User: How does a binder hold a patch that is greasy and charged at once? The target is a bacterial zinc finger protein, and the sequence shown may be just one domain of it. The site is a strand rich in valine, plus a loop where isoleucines sit among lysines, aspartates and a glutamate. The binder is a nanobody.
Target sequence: MGSESMLKEMVCITCPIGCHLTIRQDGEEIEVSGNTCPRGKQYAIAEMTHPTRMLTTTVVIKNAIYHQIPVISSAPIPFDKIEETMKLLKEVVVTAPVHEKDIIVKDIFGLGIDMIASRSMKRVD
Starting nanobody sequence: QVQLQESGGGLVQPGGSLRLSCAASGRTDSIHLAGWFRQAPGKGREFVASIYKYSDSTDYTDSVKGRFTISRDNAKNTMYLQMNNLKPEDTATYYCARATSGRDSTSEEGYDHWGQGTQVTVSS

A model of the two together, with the target as the first chain:
């Protein structure tokens, strides 16, 4: 039985150039071409092996002008943990005041990643 | 206002166990971080353990790792510190603390609300 080679194409998003990348994967070997700088190669390898994404969303807030406050992850979250994170955040309720960068959820699922408030909201009575 | 009440302290022999409780009342829905601190006579108050409300993420000072376990019961608004294999150096007044902000879980300055303290004495 022979090994199966895979060929994929993607666009690098690490800089404004937007290089068109060609990725050849033969087992665990990954070859990248079309990148203008080393960051394009690193980007392609990361996307092929451990896809992650910054998460921005809202949680419920009480005693503020709005009923929701925006939160953002402190680092990119593994793709396979996004749904679980959203489920956790649905249960979160905070009370104003909240300050930008306050930790809303610490160390989600042991990943070393927090959900933090991305803006401040003052308390209203 | 949030009010905190510790219980479960007492006298115990070395190697023994105690379970401390911290009941919270009042406006508890804004509390994101809970912790235990302790103060031995003649010393400053030092961090022991902390736990976040929504992730159960915990932290411990090195001298208690493996012996103490912090936990919480959200339905009862109560936090616990299970202390096993107690040593004389664990003798102190133990304080529970809560914060509405989770910026710093290991510093006194990260906590907004404090209990009155419960005495733990470990002696033969």
């Amino acid at each position: 039985m022979g090994s199966e080679s895979m060929l994929k194409e993607m666009v690098c998003i690490t800089c404004p150039i937007g290089c068109h990348l060609t990725i050849r994967q033969d087992g665990e070997e990954i070859e990248v071409s079309g990148n203008t700088c080393p960051r394009g190669k690193q980007y392609a390898i990361a996307e092929m092996t451990h896809p992650t994404r910054m998460l921005t969303t809202t949680v419920v807030i009480k005693n503020a002008i709005y009923h929701q406050i925006p939160v953002i992850s402190s680092a990119p979250i593994p793709f396979d943990k996004i749904e679980e994170t959203m489920k956790l955040l649905k249960e979160v309720v905070v009370t104003a005041p909240v300050h930008e960068k306050d930790i809303i959820v610490k160390d989600i699922f042991g990943l070393g990643i927090d959900m933090i408030a991305s803006r401040s909201m003052k308390r209203v009575d | 206002q949030v009010q905190l009440q510790e219980s479960g302290g007492g006298l115990v022999q070395p190697g023994g166990s105690l379970r401390l409780s911290c009941a919270a009342s009042g406006r508890t829905d804004s509390i994101h971080l809970a912790g235990w601190f302790r103060q031995a006579p003649g010393k400053g108050r030092e961090f022991v353990a902390s736990i976040y409300k929504y992730s159960d993420s915990t932290d411990y000072t090195d001298s208690v790792k493996g012996r103490f376990t912090i936990s919480r019961d959200n339905a009862k608004n109560t936090m616990y510190l299970q202390m096993n294999n107690l040593k004389p150096e664990d003798t102190a007044t133990y304080y529970c603390a809560r914060a509405t902000s989770g910026r710093d879980s290991t510093s006194e300055e990260g906590y907004d609300h404090w209990g009155q303290g419960t005495q733990v004495t470990v002696s033969s």

Model: The binder has to cover the greasy side chains while giving the charged and polar groups, including the exposed backbone, suitable partners. Residues are numbered sequentially along each chain. Every structure and binding outcome discussed here is computed, not measured. The starting nanobody is the first baseline, and the model doesn't place it on the target with any confidence, so its contacts can't be read.

User: Trial 1 is Ser30Ala + Tyr52Leu + Arg103Thr, one change in each of CDR1, CDR2 and CDR3. How would you characterise its impact on the bound state?

Model: The bound state is predicted to be destabilised, so the baseline stays as it was. The changes remove a hydroxyl, an aromatic ring and a positive charge. Neither the baseline nor the variant has a reliable modelled pose, so the contacts can't explain the result or say which change matters.

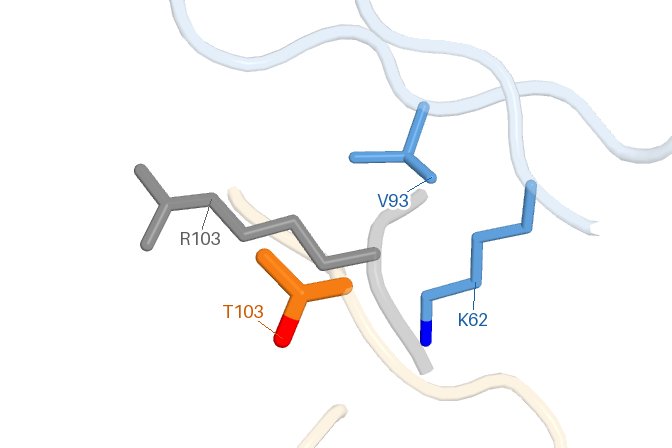
Close-up of Ser30Ala + Tyr52Leu + Arg103Thr at binder position 103, with the old side chain in gray, the new one in orange and target residues Lys62 and Val93 in blue. The close-ups each come from a single predicted structure, whose polar contacts are dashed; the text follows the consensus of the predictions, so the two can differ.

User: Trial 2 goes back to the baseline and changes one CDR2 residue, swapping an aromatic ring for a long positive chain. Quick q: does Tyr54Arg make the binder bind the target better?

Model: No, it is predicted to bind worse, and the baseline keeps Tyr54. This change stands alone, so the loss belongs to it. The reason is less clear: arginine could in principle pair with acidic groups at this site, but with no trustworthy pose on either side, no contact shows why it fails to help.

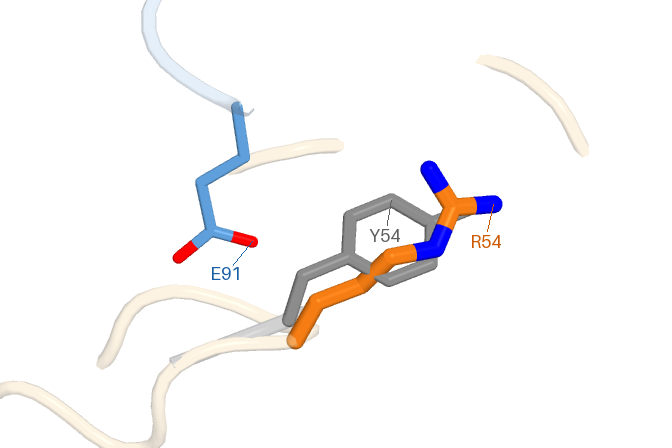
Close-up of Tyr54Arg in the binder, with target residue Glu91.

User: Trial 3 puts a positive charge at position 52 and a rigid proline at position 55, both in CDR2. Is the Tyr52Arg + Ser55Pro variant worth pursuing for binding?

Model: No, it is predicted to bind worse, so neither change is kept. Proline restricts the backbone and removes serine's hydroxyl, while arginine replaces an aromatic ring. Either could do harm, but they are tested together and no confident pose separates them.

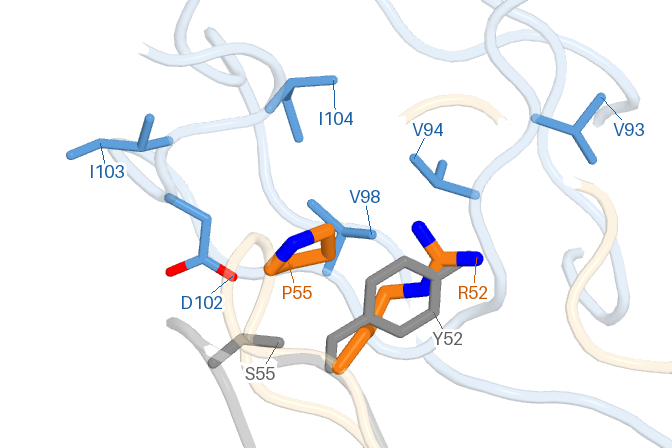
Close-up of Tyr52Arg + Ser55Pro in the binder, with target residues Val93, Val94, Val98, Asp102, Ile103 and Ile104.

User: Trial 4 enlarges two CDR2 aromatics and gives a CDR3 glycine a greasy side chain: Tyr52Trp + Tyr54Trp + Gly102Leu. Does it sacrifice binding strength?

Model: No, predicted strength improves, and all three changes enter the baseline. The model now settles on a pose. Binder Trp52 rests against target Ile103 and Lys106, while Trp54 covers Glu91, Val92, Val93 and Val105. Leu102 touches target Ile103, and its backbone hydrogen-bonds to that residue's backbone. A likely reason is that broad, greasy side chains suit the valines and isoleucines here, though the trial can't divide the credit among the three.

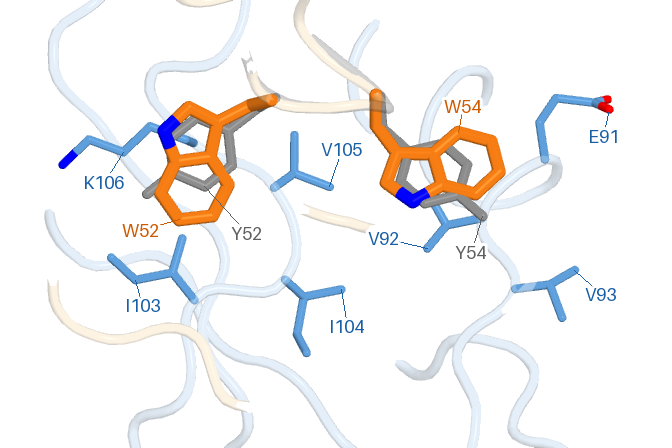
Close-up of Tyr52Trp + Tyr54Trp + Gly102Leu in the binder, with target residues Glu91, Val92, Val93, Ile103, Ile104, Val105 and Lys106.

User: Trial 5 tests one of those positions alone, returning CDR2 residue 52 to tyrosine. How would you characterise the impact of Trp52Tyr on the bound state?

Model: The bound state is predicted to be strongly destabilised, so Trp52 stays. The baseline tryptophan lies against target Ile103 and Lys106; with tyrosine, the confident pose disappears. Tyrosine is aromatic too, so a ring by itself seems not to be enough. The inference is that tryptophan's larger surface matters here.

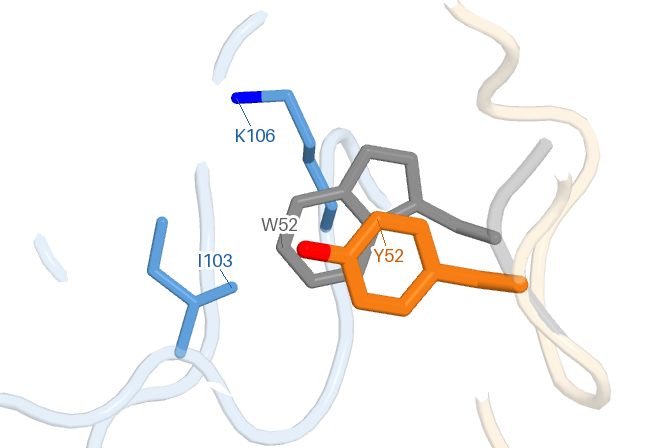
Close-up of Trp52Tyr in the binder, with target residues Ile103 and Lys106.

User: Trial 6 uses flexible, greasy methionine in both CDR2 and CDR3. Quick q: does Trp52Met + Leu102Met make the binder bind the target better?

Model: No, it is predicted to bind far worse, and both changes are dropped. In the baseline, Trp52 covers target Ile103 and Lys106, and Leu102 also meets Ile103. The variant has no dependable pose. Methionine is greasy but lacks tryptophan's broad aromatic face, which may be part of the problem; the pairing leaves the share of Leu102Met unknown.

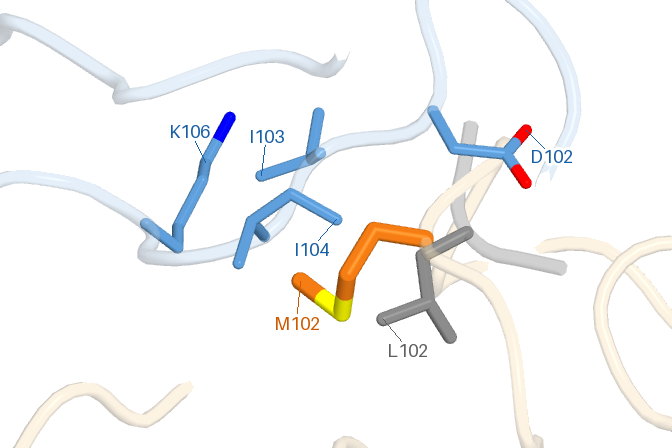
Close-up of Trp52Met + Leu102Met at binder position 102, with target residues Asp102, Ile103, Ile104 and Lys106.

User: Trial 7 trims one CDR2 aromatic and replaces a CDR3 positive charge with a large aromatic. Is the Trp54Phe + Arg103Trp variant worth pursuing for binding?

Model: No, it is predicted to bind far worse, and the baseline is unchanged. There, Trp54 spans target Glu91, Val92, Val93 and Val105. Arg103 hydrogen-bonds through its side chain to the backbone of Glu100, lies along Lys101 and forms a salt bridge with Asp102. The variant's pose can't be trusted. Tryptophan has no positive charge to offer Asp102, a plausible cost, but the smaller ring at 54 could be just as responsible.

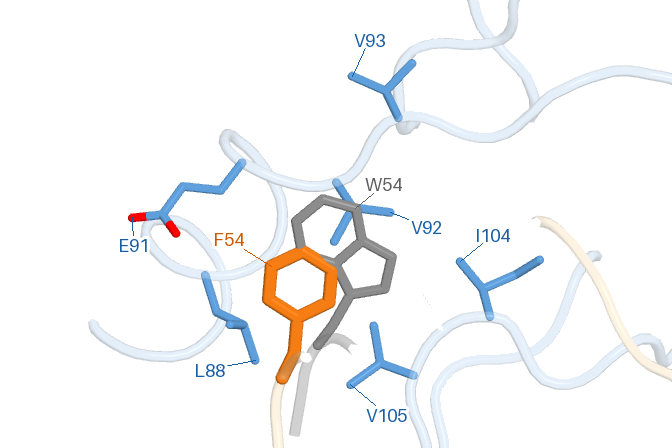
Close-up of Trp54Phe + Arg103Trp at binder position 54, with target residues Leu88, Glu91, Val92, Val93, Ile104 and Val105.

User: Trial 8 neutralises an aspartate in CDR1, puts an aspartate at CDR2 position 52 and shrinks the aromatic at 54. Does Asp29Asn + Trp52Asp + Trp54Phe sacrifice binding strength?

Model: Yes, a large part of the predicted strength is sacrificed, and none of the three is kept. The baseline has a salt bridge between binder Asp29 and target Lys62, as well as the two tryptophan contacts. None of these can be confirmed in the variant, which lacks a confident pose. Aspartate is small and charged, so it probably can't replace tryptophan against Ile103, though the three changes can't be weighed separately.

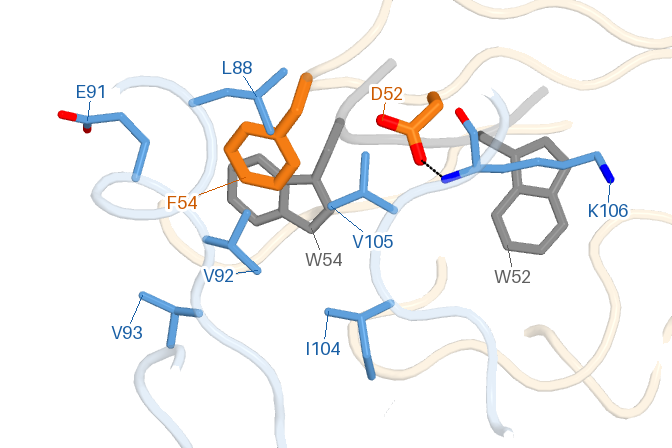
Close-up of Asp29Asn + Trp52Asp + Trp54Phe at binder positions 52 and 54, with target residues Leu88, Glu91, Val92, Val93, Ile104, Val105 and Lys106.

User: Trial 9 is a single CDR2 change from a small polar residue to a branched, greasy one. How would you characterise the impact of Ser57Ile on the bound state?

Model: The bound state is predicted to be strongly destabilised, so Ser57 remains. In the baseline this serine nestles against target Lys106, and with isoleucine the model loses its confident pose. Isoleucine is bulkier and can't hydrogen-bond through its side chain, so it is probably a poor neighbour for a charged lysine.

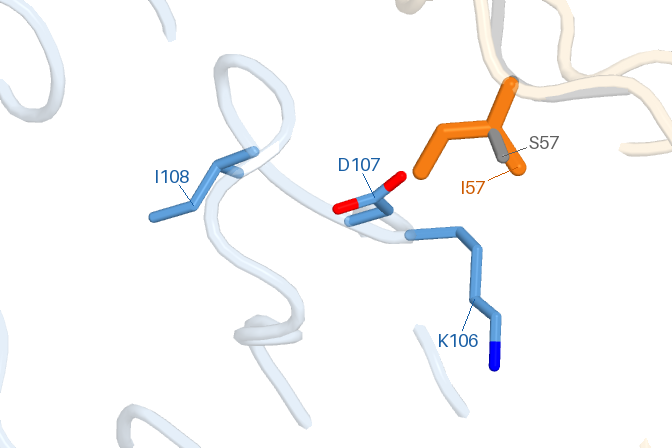
Close-up of Ser57Ile in the binder, with target residues Lys106, Asp107 and Ile108.

User: Trial 10 returns to CDR2 position 52 with a smaller, more polar aromatic. Quick q: does Trp52His make the binder bind the target better?

Model: No, it is predicted to bind far worse, and Trp52 stays. The contact with target Ile103 and Lys106 is no longer confidently modelled. Like tyrosine, histidine keeps an aromatic ring but offers less surface than tryptophan, which fits the idea that size counts at this position.

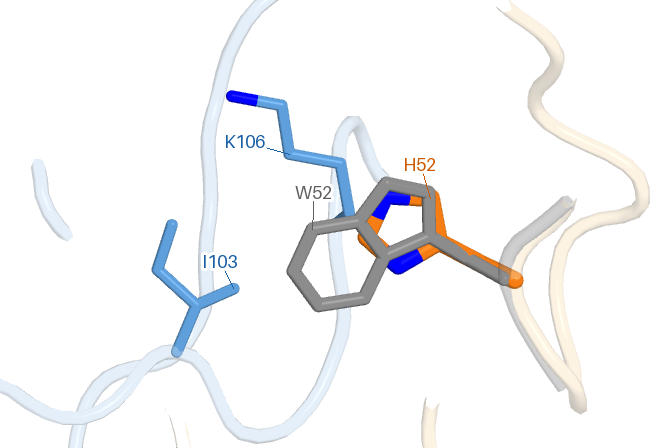
Close-up of Trp52His in the binder, with target residues Ile103 and Lys106.

User: Trial 11 places asparagine, with its compact amide, in both CDR1 and CDR3. Is the His32Asn + Ser101Asn variant worth pursuing for binding?

Model: Yes, it is predicted to bind better, and both changes join the baseline. His32 had rested against target Val94; Asn32 instead hydrogen-bonds through its side chain to the backbone of Ile103 and Ile104. Ser101 had no steady contact, whereas Asn101 bonds to the backbone of Pro97 and touches Asp102. There are costs: Leu102 no longer sits against Ile103, and Arg103 loses its salt bridge with Asp102. The new backbone hydrogen bonds plausibly outweigh them, but the two changes share the credit.

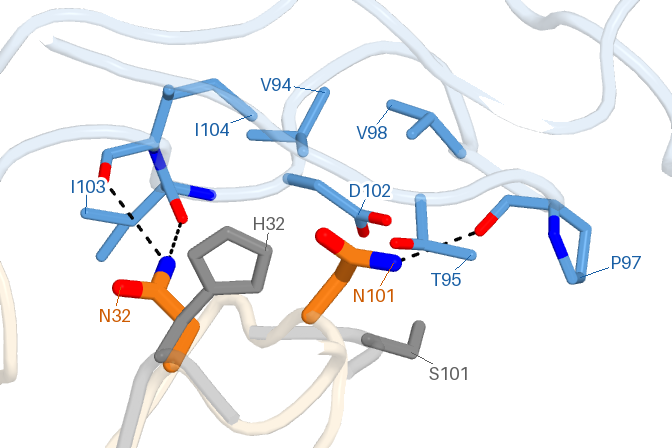
Close-up of His32Asn + Ser101Asn in the binder, with target residues Val94, Thr95, Pro97, Val98, Asp102, Ile103 and Ile104.

User: Trial 12 swaps the greasy CDR3 residue at 102 for a polar one. Does Leu102Asn sacrifice binding strength?

Model: No, predicted strength improves by a wide margin, and Asn102 enters the baseline. The backbone hydrogen bond to target Ile103 survives, since it doesn't depend on the side chain. Nearby, Thr100 now meets Thr95, and Asn101 adds a side-chain hydrogen bond to the backbone of Thr95. This change stands alone, so the gain is its own. Leucine's side chain had already lost its contact with Ile103, so a polar residue may simply suit this spot better.

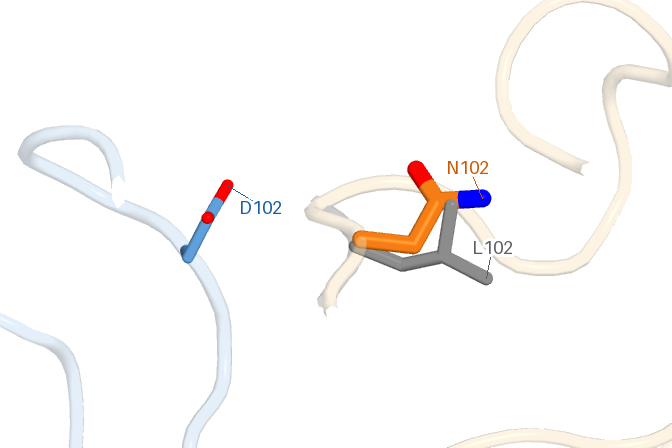
Close-up of Leu102Asn in the binder, with target residue Asp102.

User: Trial 13 replaces a small CDR3 threonine with a long, positively charged residue. How would you characterise the impact of Thr100Arg on the bound state?

Model: The bound state is predicted to be destabilised, so Thr100 stays. The threonine's contact with target Thr95 gives way to one between Arg100 and Pro97. Arg103 even regains its salt bridge with Asp102, yet the design still loses ground. The likely drawback is that Arg100 comes close to target Arg123, and like charges repel.

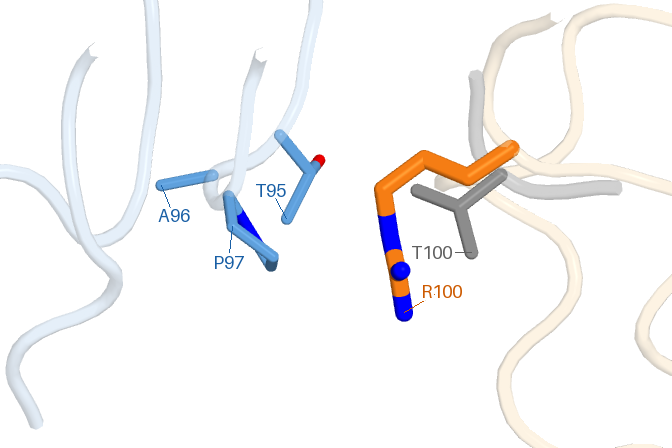
Close-up of Thr100Arg in the binder, with target residues Thr95, Ala96 and Pro97.

User: Trial 14 changes two CDR3 neighbours, adding a positive charge at 101 and swapping arginine for a shorter ring at 103. Quick q: does Asn101Lys + Arg103His make the binder bind the target better?

Model: No, it is predicted to bind far worse, and the baseline holds. Asn101 had hydrogen-bonded to the backbone of target Thr95 and Pro97 and touched Asp102; Lys101 only grazes Asp102. Arg103 had bonded to the backbone of Glu100 and lain along Lys101, while His103 makes just slight contact with Ile103. Ser30 and Thr100 also lose Thr95, and the binder's Arg27 ends up against target Arg123. Lost polar contacts probably explain much of the drop, without showing which change costs more.

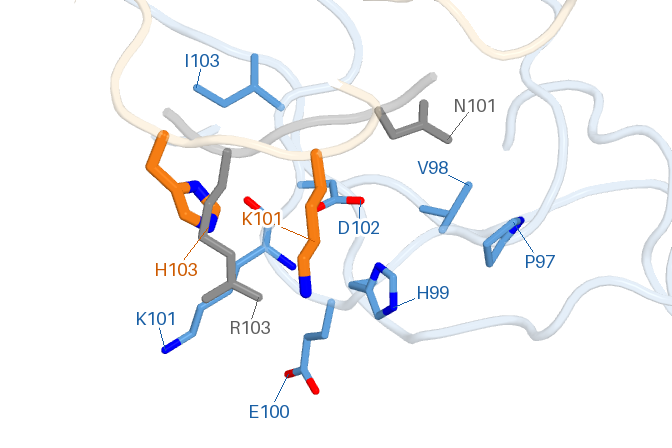
Close-up of Asn101Lys + Arg103His in the binder, with target residues Pro97, Val98, His99, Glu100, Lys101, Asp102 and Ile103.

User: Trial 15 touches all three loops, with a lysine in CDR1, an isoleucine in CDR2 and an alanine in CDR3. Is the Ser30Lys + Trp52Ile + Asn101Ala variant worth pursuing for binding?

Model: No, it is predicted to bind far worse, and none of the changes is kept. In the baseline, Ser30 touches target Thr95, Trp52 covers Ile103 and Lys106, and Asn101 holds the backbone of Thr95 and Pro97. The variant has no confident pose. Alanine can't make asparagine's side-chain hydrogen bonds, and isoleucine has no aromatic face, so both are plausible causes, but the trial can't rank them.

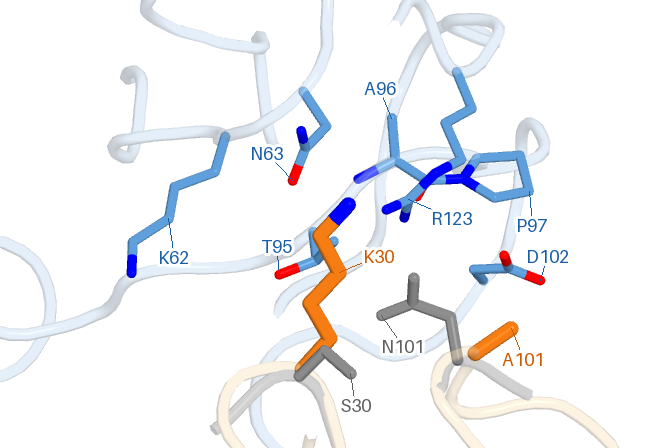
Close-up of Ser30Lys + Trp52Ile + Asn101Ala at binder positions 30 and 101, with target residues Lys62, Asn63, Thr95, Ala96, Pro97, Asp102 and Arg123.

User: Which design comes out on top, and what does this target want from a binder?

Model: The best is the baseline set in trial 12, predicted to bind far better than the start. It carries His32Asn, Tyr52Trp, Tyr54Trp, Ser101Asn and Gly102Asn.
Final nanobody sequence: QVQLQESGGGLVQPGGSLRLSCAASGRTDSINLAGWFRQAPGKGREFVASIWKWSDSTDYTDSVKGRFTISRDNAKNTMYLQMNNLKPEDTATYYCARATNNRDSTSEEGYDHWGQGTQVTVSS

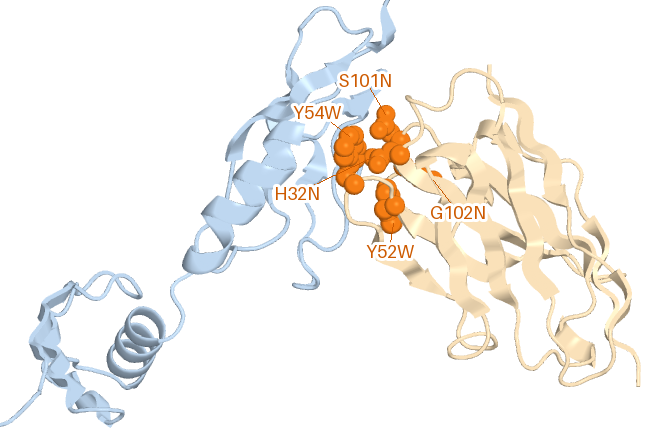
The whole final complex, with the target in pale blue, the binder in pale orange and the side chains that differ from the start as orange spheres.

User: And the lessons, position by position?

Model: In CDR2, the predictions favor tryptophan at 52, against target Ile103 and Lys106. Tyrosine and histidine each fail there alone, so avoid smaller rings. Tryptophan also looks right at 54, over Glu91 and the valines, though phenylalanine was only tried alongside other changes. Keep 57 small and polar beside Lys106; isoleucine alone is costly. Ser55 hydrogen-bonds to the backbone of Lys106, so it is worth keeping, although proline was never tested alone.

In CDR3, asparagine at 102 has the clearest support, and its backbone also bonds to Ile103. Asparagine at 101 suits the exposed backbone of Thr95 and Pro97, while Arg103 reaches the backbone of Glu100 and lies along Lys101. Replacements at 101 and 103 lose only in combinations, so their separate costs stay open. Keep 100 small, and avoid a positive charge there, near target Arg123.

In CDR1, Asn32 bonds to the backbone of Ile103 and Ile104, and small Ser30 fits beside Thr95, though neither position was isolated. Overall, the predictions favor broad aromatics over the greasy patch and compact polar side chains along the exposed backbone.